# Side-chain replacements in a minibinder against a Bacteroidota sensor of an ECF-type sigma factor

The site on this target, a sensor of an ECF-type sigma factor from Bacteroidota, posed a problem of mixed chemistry. Its helices and loops presented aliphatic and aromatic side chains interspersed with charged ones, most of them glutamates. A binder had to cover the nonpolar surface while leaving those charges either solvated or paired.

Target sequence: MKKLLSILSIVFISTAIYAQSENDYLELARDVLKTEKKAAIAELMDLSETESTPFWEIYNEYQGKLYLVQNKRIAIIKDFADHFETLTDEKADQLWINAMAYAQEVLKLEKQYYKKFKKILPAGKAARFFQAENKIETMIDAQLALEIPLIETK

The starting design, a 64-residue minibinder with three helices: NWEEKKKKFLKEQFELFLEYKEADEEKKKEIYKEMISKAYNLADQAPSKGAAIYILIILIPPLQ

Modelled complex:
Amino acid sequence: MKKLLSILSIVFISTAIYAQSENDYLELARDVLKTEKKAAIAELMDLSETESTPFWEIYNEYQGKLYLVQNKRIAIIKDFADHFETLTDEKADQLWINAMAYAQEVLKLEKQYYKKFKKILPAGKAARFFQAENKIETMIDAQLALEIPLIETK
Amino acid sequence: NWEEKKKKFLKEQFELFLEYKEADEEKKKEIYKEMISKAYNLADQAPSKGAAIYILIILIPPLQ
């Protein structure tokens, strides 16, 4: 009985450590990316002293909501990876519908925050922010696209 | 076994990423290259294409 409990404890601990380690890594990676993007935006924006504080407040709120929406992108990619070699037409349809819904949520969030940024910035600077943000997100999407194989059909 | 290789990889990637956070720009480039190289090496050993996809897409940070 003691040896069986020790073996079960070892297996349970190893499984918990693995799951915790992957989530910890993903959280660290996303935090580093968020910090790097914020630094890049700071360098690309020509904010006055009076614009800076309200801009960063709205920016931080926007990025927090975007982080939650982007959880859906991660989930879609995981689902694709999990079903790649067993992909059915039904699963392929589900993945693409979810990808389109994700893109729509991102656009909706951008429209909402473009209005918010225009309340504290000239429209040109608000547009410049989203132009810069979209350049960065497009480079991220391009890197992902290089690694994502096309859905295999029969 | 694959789960052991993945666990070792995650530990190494986590440690490299912690070093990345504190590094200057030149060192960051070197660390990122090492992280990418280790990821491709592990993906080549994957037992399935799905596992390789997971390694390359989910576990490689887009820090270019």
């Amino acid at each position: 009985m003691k040896k069986l409990l020790s073996i079960l404890s070892i297996v349970f601990i190893s499984t918990a450590i693995y799951a915790q380690s992957e989530n910890d890594y993903l959280e660290l990676a996303r935090d580093v990316l968020k910090t790097e993007k914020k630094a890049a935006i700071a360098e690309l924006m020509d904010l006055s002293e009076t614009e800076s504080t309200p801009f960063w407040e709205i920016y931080n709120e926007y990025q927090g909501k975007l982080y939650l929406v982007q959880n859906k992108r991660i989930a879609i990619i995981k689902d694709f990876a999990d079903h790649f070699e067993t992909l059915t037409d039904e699963k392929a349809d589900q993945l693409w519908i979810n990808a389109m819904a994700y893109a729509q949520e991102v656009l909706k969030l951008e429209k909402q925050y473009y209005k918010k940024f225009k309340k504290i910035l000239p429209a040109g600077k608000a547009a410049r922010f989203f132009q810069a943000e979209n350049k960065i997100e497009t480079m991220i999407d391009a890197q992902l696209a290089l690694e994502i194989p096309l859905i295999e059909t029969k | 076994n694959w789960e052991e290789k993945k666990k070792k990889f995650l530990k190494e990637q986590f440690e490299l990423f912690l070093e990345y956070k504190e590094a200057d720009e030149e060192k960051k480039k070197e660390i990122y290259k090492e992280m990418i190289s280790k990821a491709y090496n592990l993906a080549d050993q994957a037992p399935s294409k799905g596992a390789a996809i997971y390694i390359l897409i989910i576990l490689i940070p887009p820090l270019q």

All structures and outcomes here were computed predictions, and none was measured. Each step made one replacement in the parent, meaning the best design up to that point, and only improvements were carried forward. Residues belong to the binder unless identified as the target's.

## Leu59 to Pro

The Leu59 to Pro variant had lower predicted affinity than its parent and was dropped. In helix 3, Leu59 had rested against target Tyr25 and hydrogen-bonded to it through the backbone. The variant could not be placed reliably on the target. Proline's ring restricts the main chain, so it may have disturbed the geometry behind that bond.

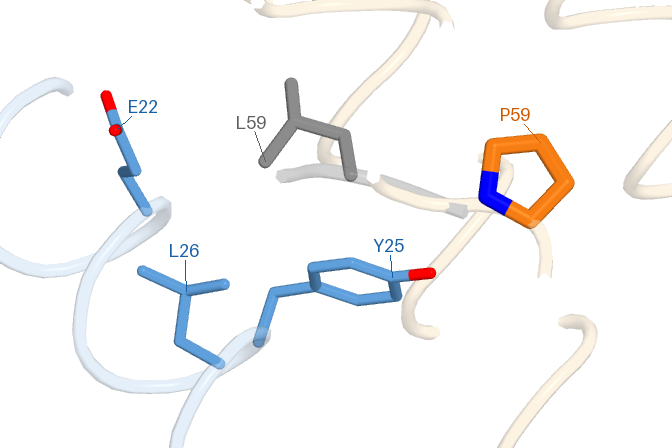
Leu59 to Pro, laid onto the parent's pose, with the old side chain in gray, the new one in orange, and target Glu22, Tyr25 and Leu26 in blue. Dashes in these pictures mark polar contacts in a single prediction; the discussion ignores those that don't recur across predictions.

## Ile57 to Thr

The model suggested that Ile57 to Thr left affinity higher than before. Threonine kept this helix 3 position's contacts with target Ile77, Glu147 and Ile148 and added target Leu144. Being branched like isoleucine but smaller and partly polar, it perhaps suited a spot where hydrocarbon met a carboxylate, although contacts also shifted elsewhere. This variant became the parent.

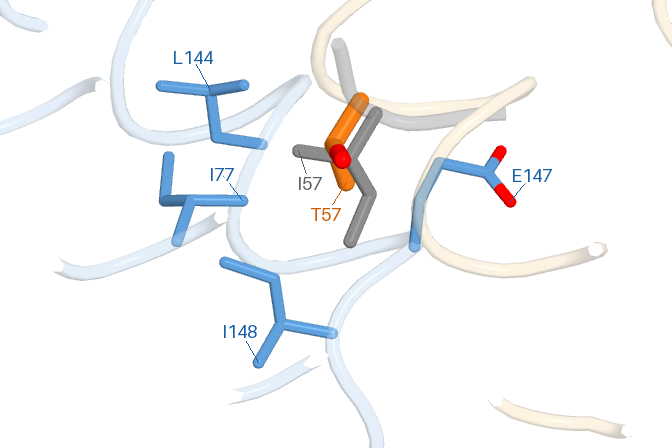
Ile57 to Thr among target Ile77, Leu144, Glu147 and Ile148.

## Ile53 to Ser

Ile53 to Ser gave a worse predicted binder. The isoleucine, in helix 3, had nestled against target Ala81, Phe84 and Pro149. Serine exchanged that packing for a hydrogen bond to the backbone of target Glu147, which apparently did not repay the loss of buried nonpolar surface.

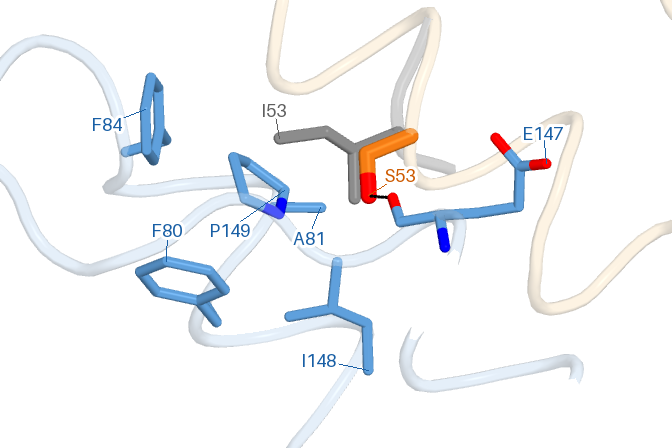
Ile53 to Ser with target Ala81, Phe84, Glu147 and Pro149.

## Phe14 to Pro

Under Phe14 to Pro, computed affinity went down. Phenylalanine had touched target Leu28 from helix 1, whereas proline touched target Tyr25. Proline lacks the amide hydrogen that helical bonding requires, so strain in the helix was a plausible cause, along with the lost contact.

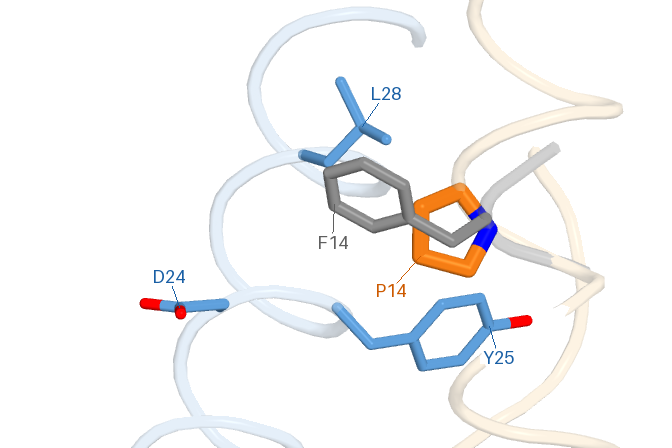
Phe14 to Pro beside target Asp24, Tyr25 and Leu28.

## Leu10 to Phe

Leu10 to Phe yielded a binder expected to grip about as firmly as the parent, so leucine stayed. Both side chains lay against target Glu22 and Tyr25. This helix 1 position seemed to have room for a larger hydrophobic group without profiting from it.

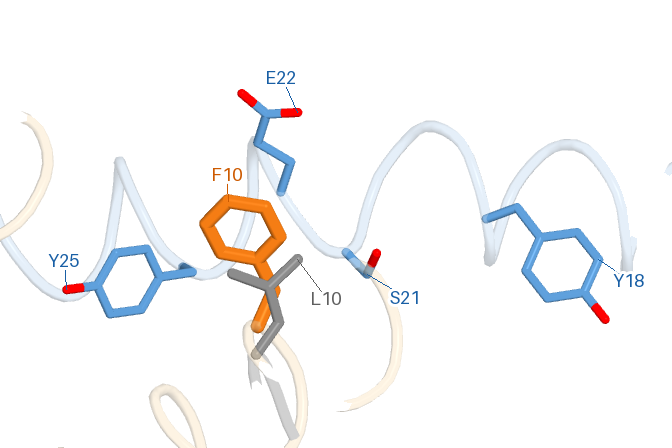
Leu10 to Phe near target Tyr18, Ser21, Glu22 and Tyr25.

## Lys6 to Arg

The prediction placed Lys6 to Arg about level with the parent. Lysine, early in helix 1, had no consistent partner, while arginine formed a salt bridge with target Glu22 and a hydrogen bond to target Tyr18. Polar bonds at an interface's edge compete with water, which may explain why these brought no clear gain.

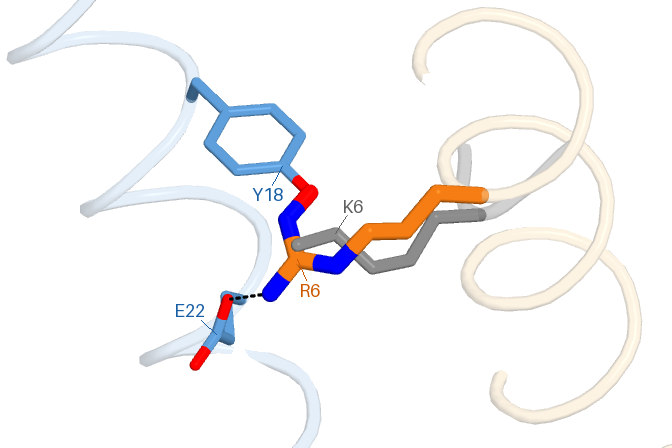
Lys6 to Arg with target Tyr18 and Glu22.

## Leu10 to Asn

As modelled, the Leu10 to Asn variant seemed to have lower affinity than the parent. Leucine had covered parts of target Glu22 and Tyr25, and with asparagine no dependable binding arrangement emerged. Given that phenylalanine had been tolerated, the position probably needed a nonpolar side chain.

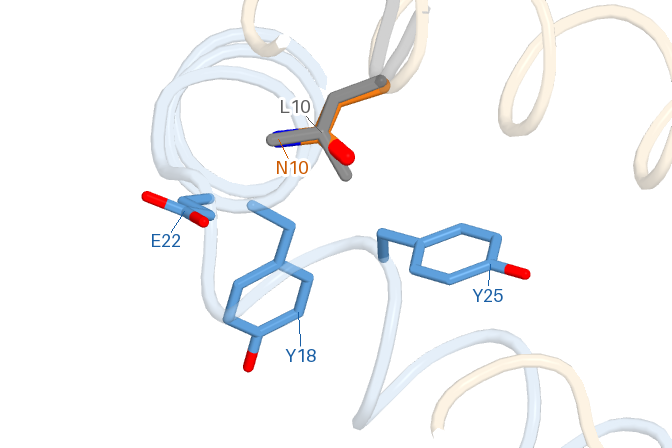
Leu10 to Asn with target Tyr18, Glu22 and Tyr25.

## Tyr32 to Ser

The model indicated that Tyr32 to Ser left affinity roughly where it was. In the parent, this helix 2 tyrosine only grazed target Gln143, and serine made no lasting contact. The ring apparently contributed little.

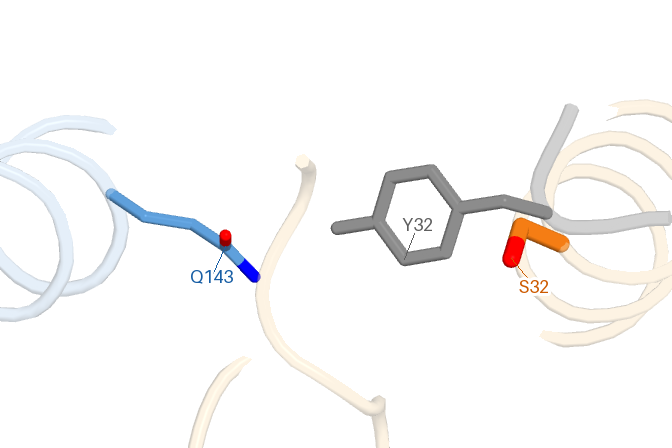
Tyr32 to Ser with target Gln143.

## Gln13 to Val

Gln13 to Val brought no clear change in predicted binding. Glutamine, in helix 1, had both leaned on target Tyr25 and hydrogen-bonded to it. Valine kept only the packing, suggesting that the side-chain hydrogen bond was dispensable.

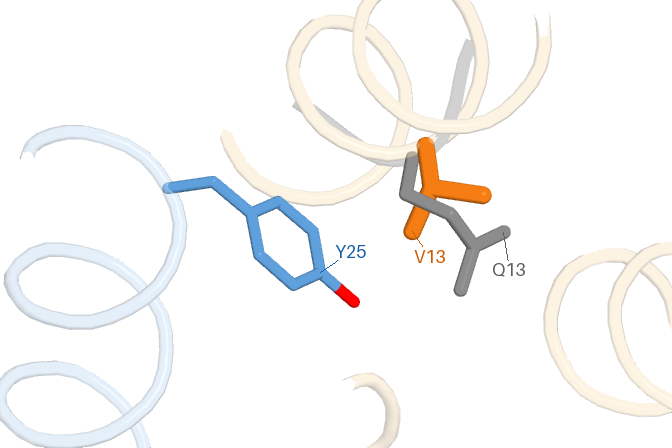
Gln13 to Val beside target Tyr25.

## Gln13 to Trp

With Gln13 to Trp, modelled affinity fell. Tryptophan did not hold the contact with target Tyr25. Along the same helix, Phe17 came away from target Tyr25 and Leu28, and Tyr20 from target Val32. Since valine had been accepted, the likely trouble was the bulky indole unsettling helix 1.

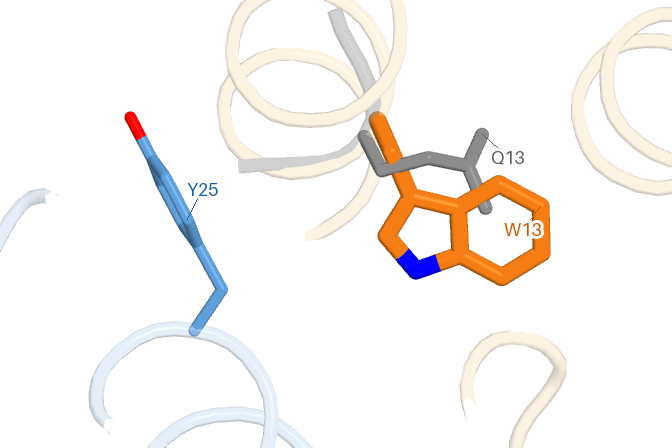
Gln13 to Trp with target Tyr25.

## Phe14 to Lys

Phe14 to Lys produced a binder predicted to hold on about as firmly as the parent. Lysine retained the contact with target Leu28 and also reached target Tyr25, presumably through its methylene chain. An aromatic ring thus seemed unnecessary, and the earlier proline result looked more like a backbone effect.

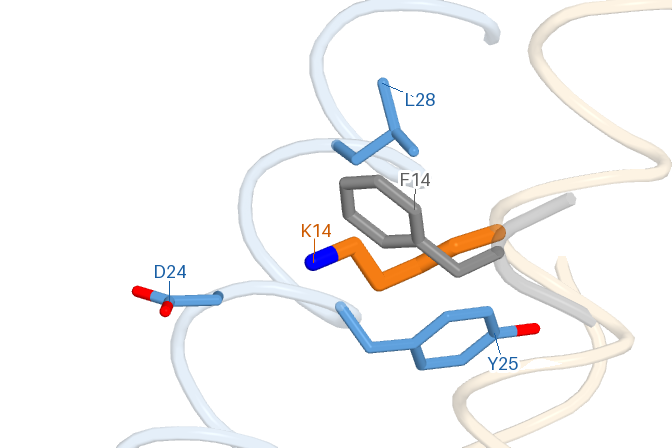
Phe14 to Lys near target Asp24, Tyr25 and Leu28.

## Phe17 to Ile

The calculation ranked Phe17 to Ile above the parent. Isoleucine kept this helix 1 position against target Leu28, Ala29 and Val32 but gave up target Tyr25. Meanwhile Phe14 met target Tyr25, Leu18 met target Leu28, and Pro61 met target Ala29. The smaller side chain may have let its neighbours settle closer. Ile17 joined Thr57 in the new parent.

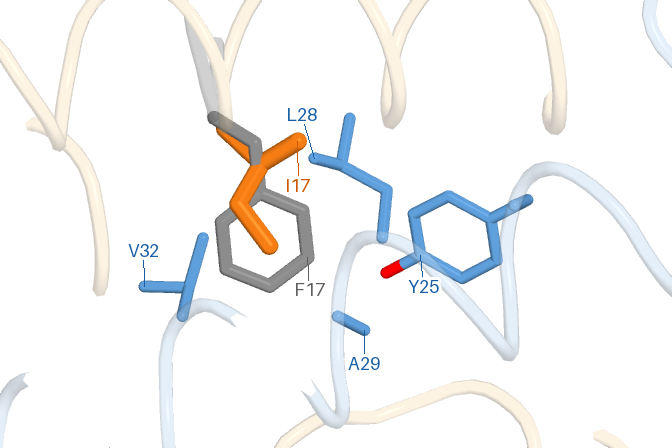
Phe17 to Ile with target Tyr25, Leu28, Ala29 and Val32.

## Lys21 to Leu

The computed affinity of the Lys21 to Leu variant appeared lower than the parent's. Both residues touched target Val32 from helix 1, and the only other change was that Glu25 no longer sat near the like charge of target Glu36. The contacts did not explain the decline.

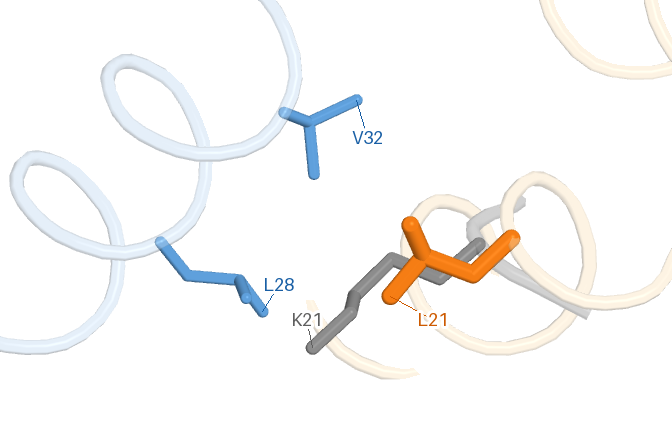
Lys21 to Leu beside target Leu28 and Val32.

## Gly50 to Trp

According to the model, Gly50 to Trp left affinity far lower than before. Glycine had only brushed target Ala81 and Phe84, and the variant had no trustworthy placement. The absence of a side chain probably allowed helix 3 to approach closely here, leaving no space for an indole.

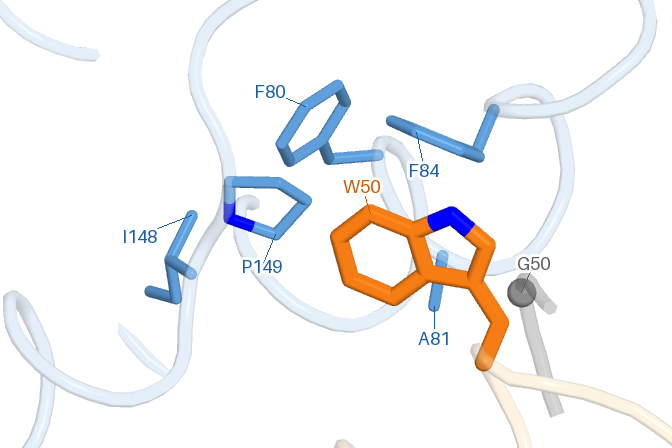
Gly50 to Trp with target Phe80, Ala81, Phe84, Ile148 and Pro149.

## Leu59 to Gly

Leu59 to Gly made a far better predicted binder. Glycine lost leucine's packing against target Tyr25 but preserved the backbone hydrogen bond to it. Elsewhere Tyr20 gained a hydrogen bond to target Glu36, Ile53 reached target Phe80 and Thr57 touched target Leu144, although Ile58 left target Leu26.

Glycine usually destabilizes a helix, but it is often accommodated at a helix's end, as here. Its small size and backbone freedom may have let the binder seat better, a reading consistent with the decline under rigid proline. Gly59 was carried forward with Ile17 and Thr57.

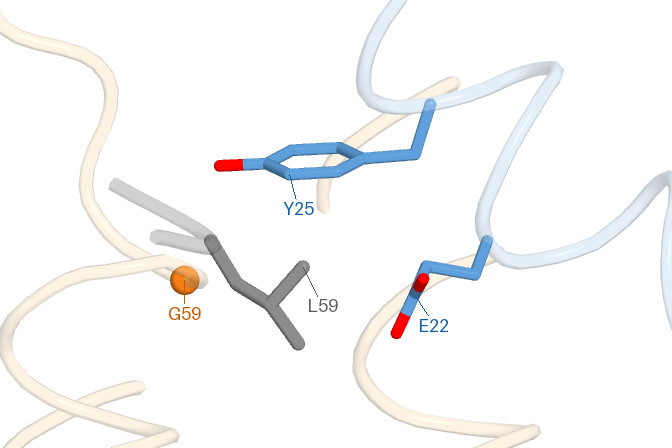
Leu59 to Gly near target Glu22 and Tyr25.

## Ile60 to Asn

Under Ile60 to Asn, expected affinity dropped. In the loop after helix 3, isoleucine had lightly touched target Tyr25 and Gln143, and asparagine skimmed only the former. Tyr20 also lost its packing and hydrogen bond with target Glu36, so the cost may have been indirect.

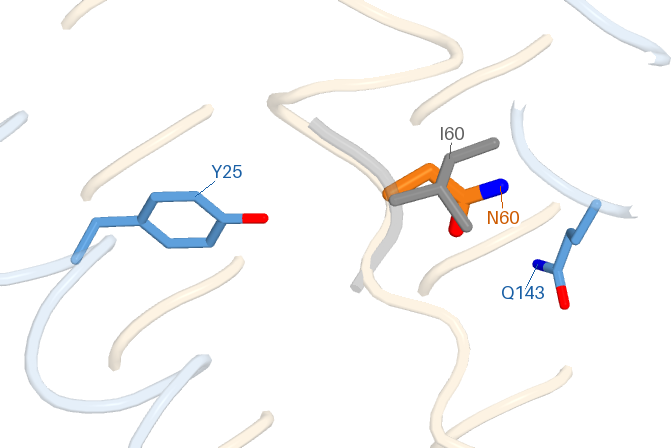
Ile60 to Asn with target Tyr25 and Gln143.

## Lys28 to Leu

Lys28 to Leu yielded a binder predicted to grip less firmly than the parent. Lysine had formed a salt bridge from helix 2 to target Glu36, whereas leucine found no stable partner. Losing the charge pair was the simplest explanation, though Ile53 also parted from target Phe80 and Thr57 from target Leu144.

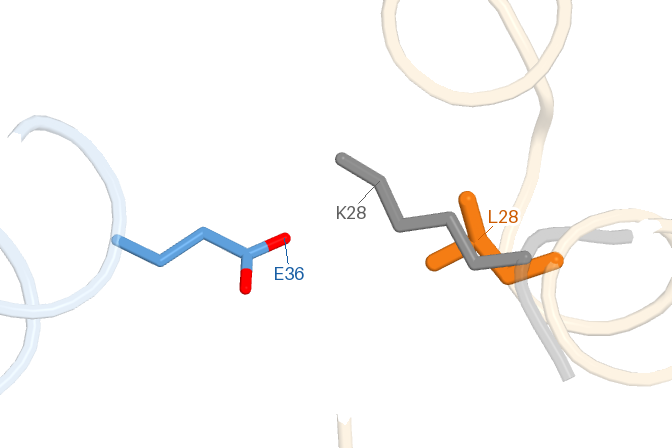
Lys28 to Leu with target Glu36.

## Lys49 to Glu

The computation put Lys49 to Glu roughly level with the parent. Reversing this helix 3 charge removed a salt bridge with target Glu152 and set an acid near both that residue and target Glu85. However, the packing against target Phe84 and the backbone hydrogen bond to target Glu85 survived, and Gly50 added its own backbone bond to the latter. These may have mattered more than charge.

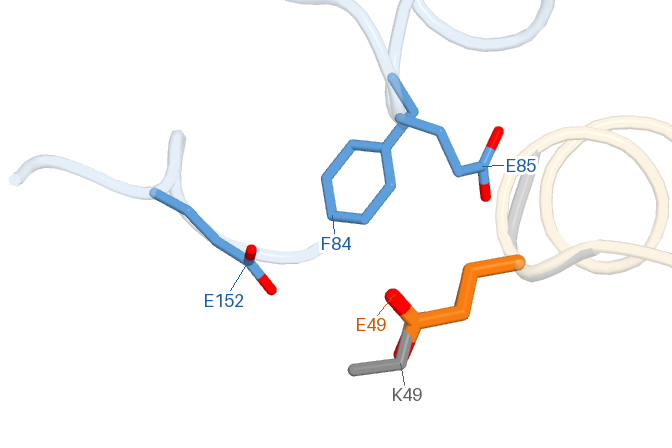
Lys49 to Glu among target Phe84, Glu85 and Glu152.

## Tyr54 to Asp

The Tyr54 to Asp variant's predicted affinity was far below the parent's. From helix 3, tyrosine had lain against target Glu22 and Lys78 and hydrogen-bonded to the glutamate. Aspartate formed a salt bridge with target Lys78 but lost the ring's contacts and brought negative charge close to target Glu22. Ile53, Thr57 and Ile58 each lost a nonpolar partner too, although Ile58 found others. Lost packing and repulsion probably outweighed the new ion pair.

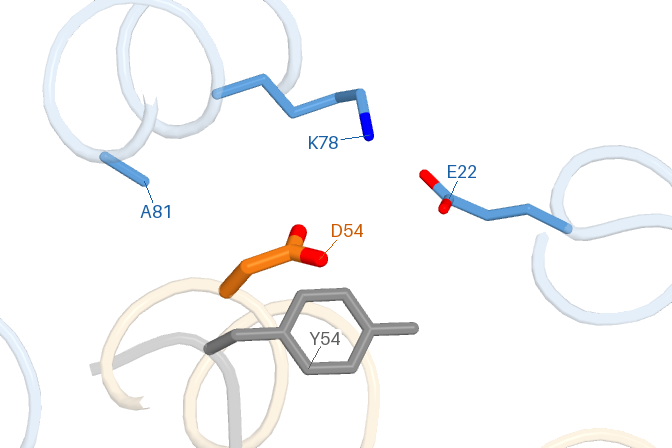
Tyr54 to Asp with target Glu22, Lys78 and Ala81.

## The resulting design: Phe17 to Ile, Ile57 to Thr and Leu59 to Gly

The best design in the series combined these three replacements and was predicted to bind far better than the starting design.

Its sequence: NWEEKKKKFLKEQFELILEYKEADEEKKKEIYKEMISKAYNLADQAPSKGAAIYILTIGIPPLQ

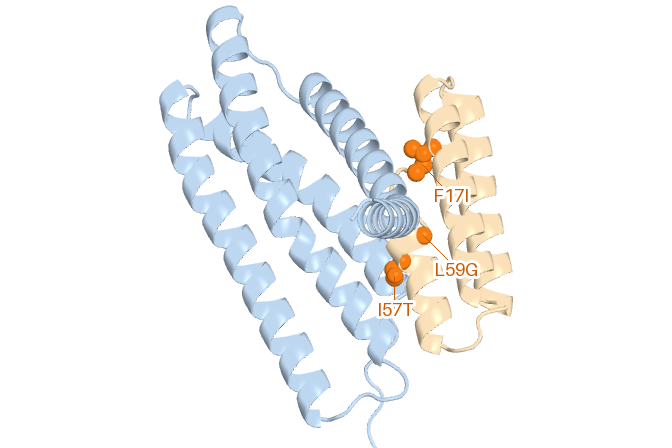
The whole final complex, with the target in pale blue, the binder in pale orange, and the side chains that differ from the start as orange spheres.

## What this target wants from a binder

The predictions favored an interface carried mainly by helices 1 and 3. Helix 1 covered the target's surface from Glu22 to Val32. It did best with a hydrophobic residue at position 10 and with isoleucine in place of phenylalanine at 17. Position 13 accepted glutamine or valine, and position 14 phenylalanine or lysine.

On helix 3, the predictions favored glycine at 50, nonpolar isoleucine at 53 against the patch around target Phe84, and tyrosine at 54 across target Glu22 and Lys78. Small, partly polar threonine suited position 57. Glycine at 59, with its backbone bonded to target Tyr25, gave the largest computed gain. Every retained replacement made a side chain smaller, but shrinking positions 53 and 54 to short polar residues lowered predicted affinity.

The value of charge depended on location. Lys28 opposite target Glu36 appeared worth keeping, as did Lys21 for less evident reasons, whereas adding a salt bridge at position 6 or removing one at 49 made little difference. The choices to avoid, by these predictions, were proline at 14 or 59, tryptophan at 13 or 50, asparagine at 10 or 60, serine at 53, and aspartate at 54 beside target Glu22.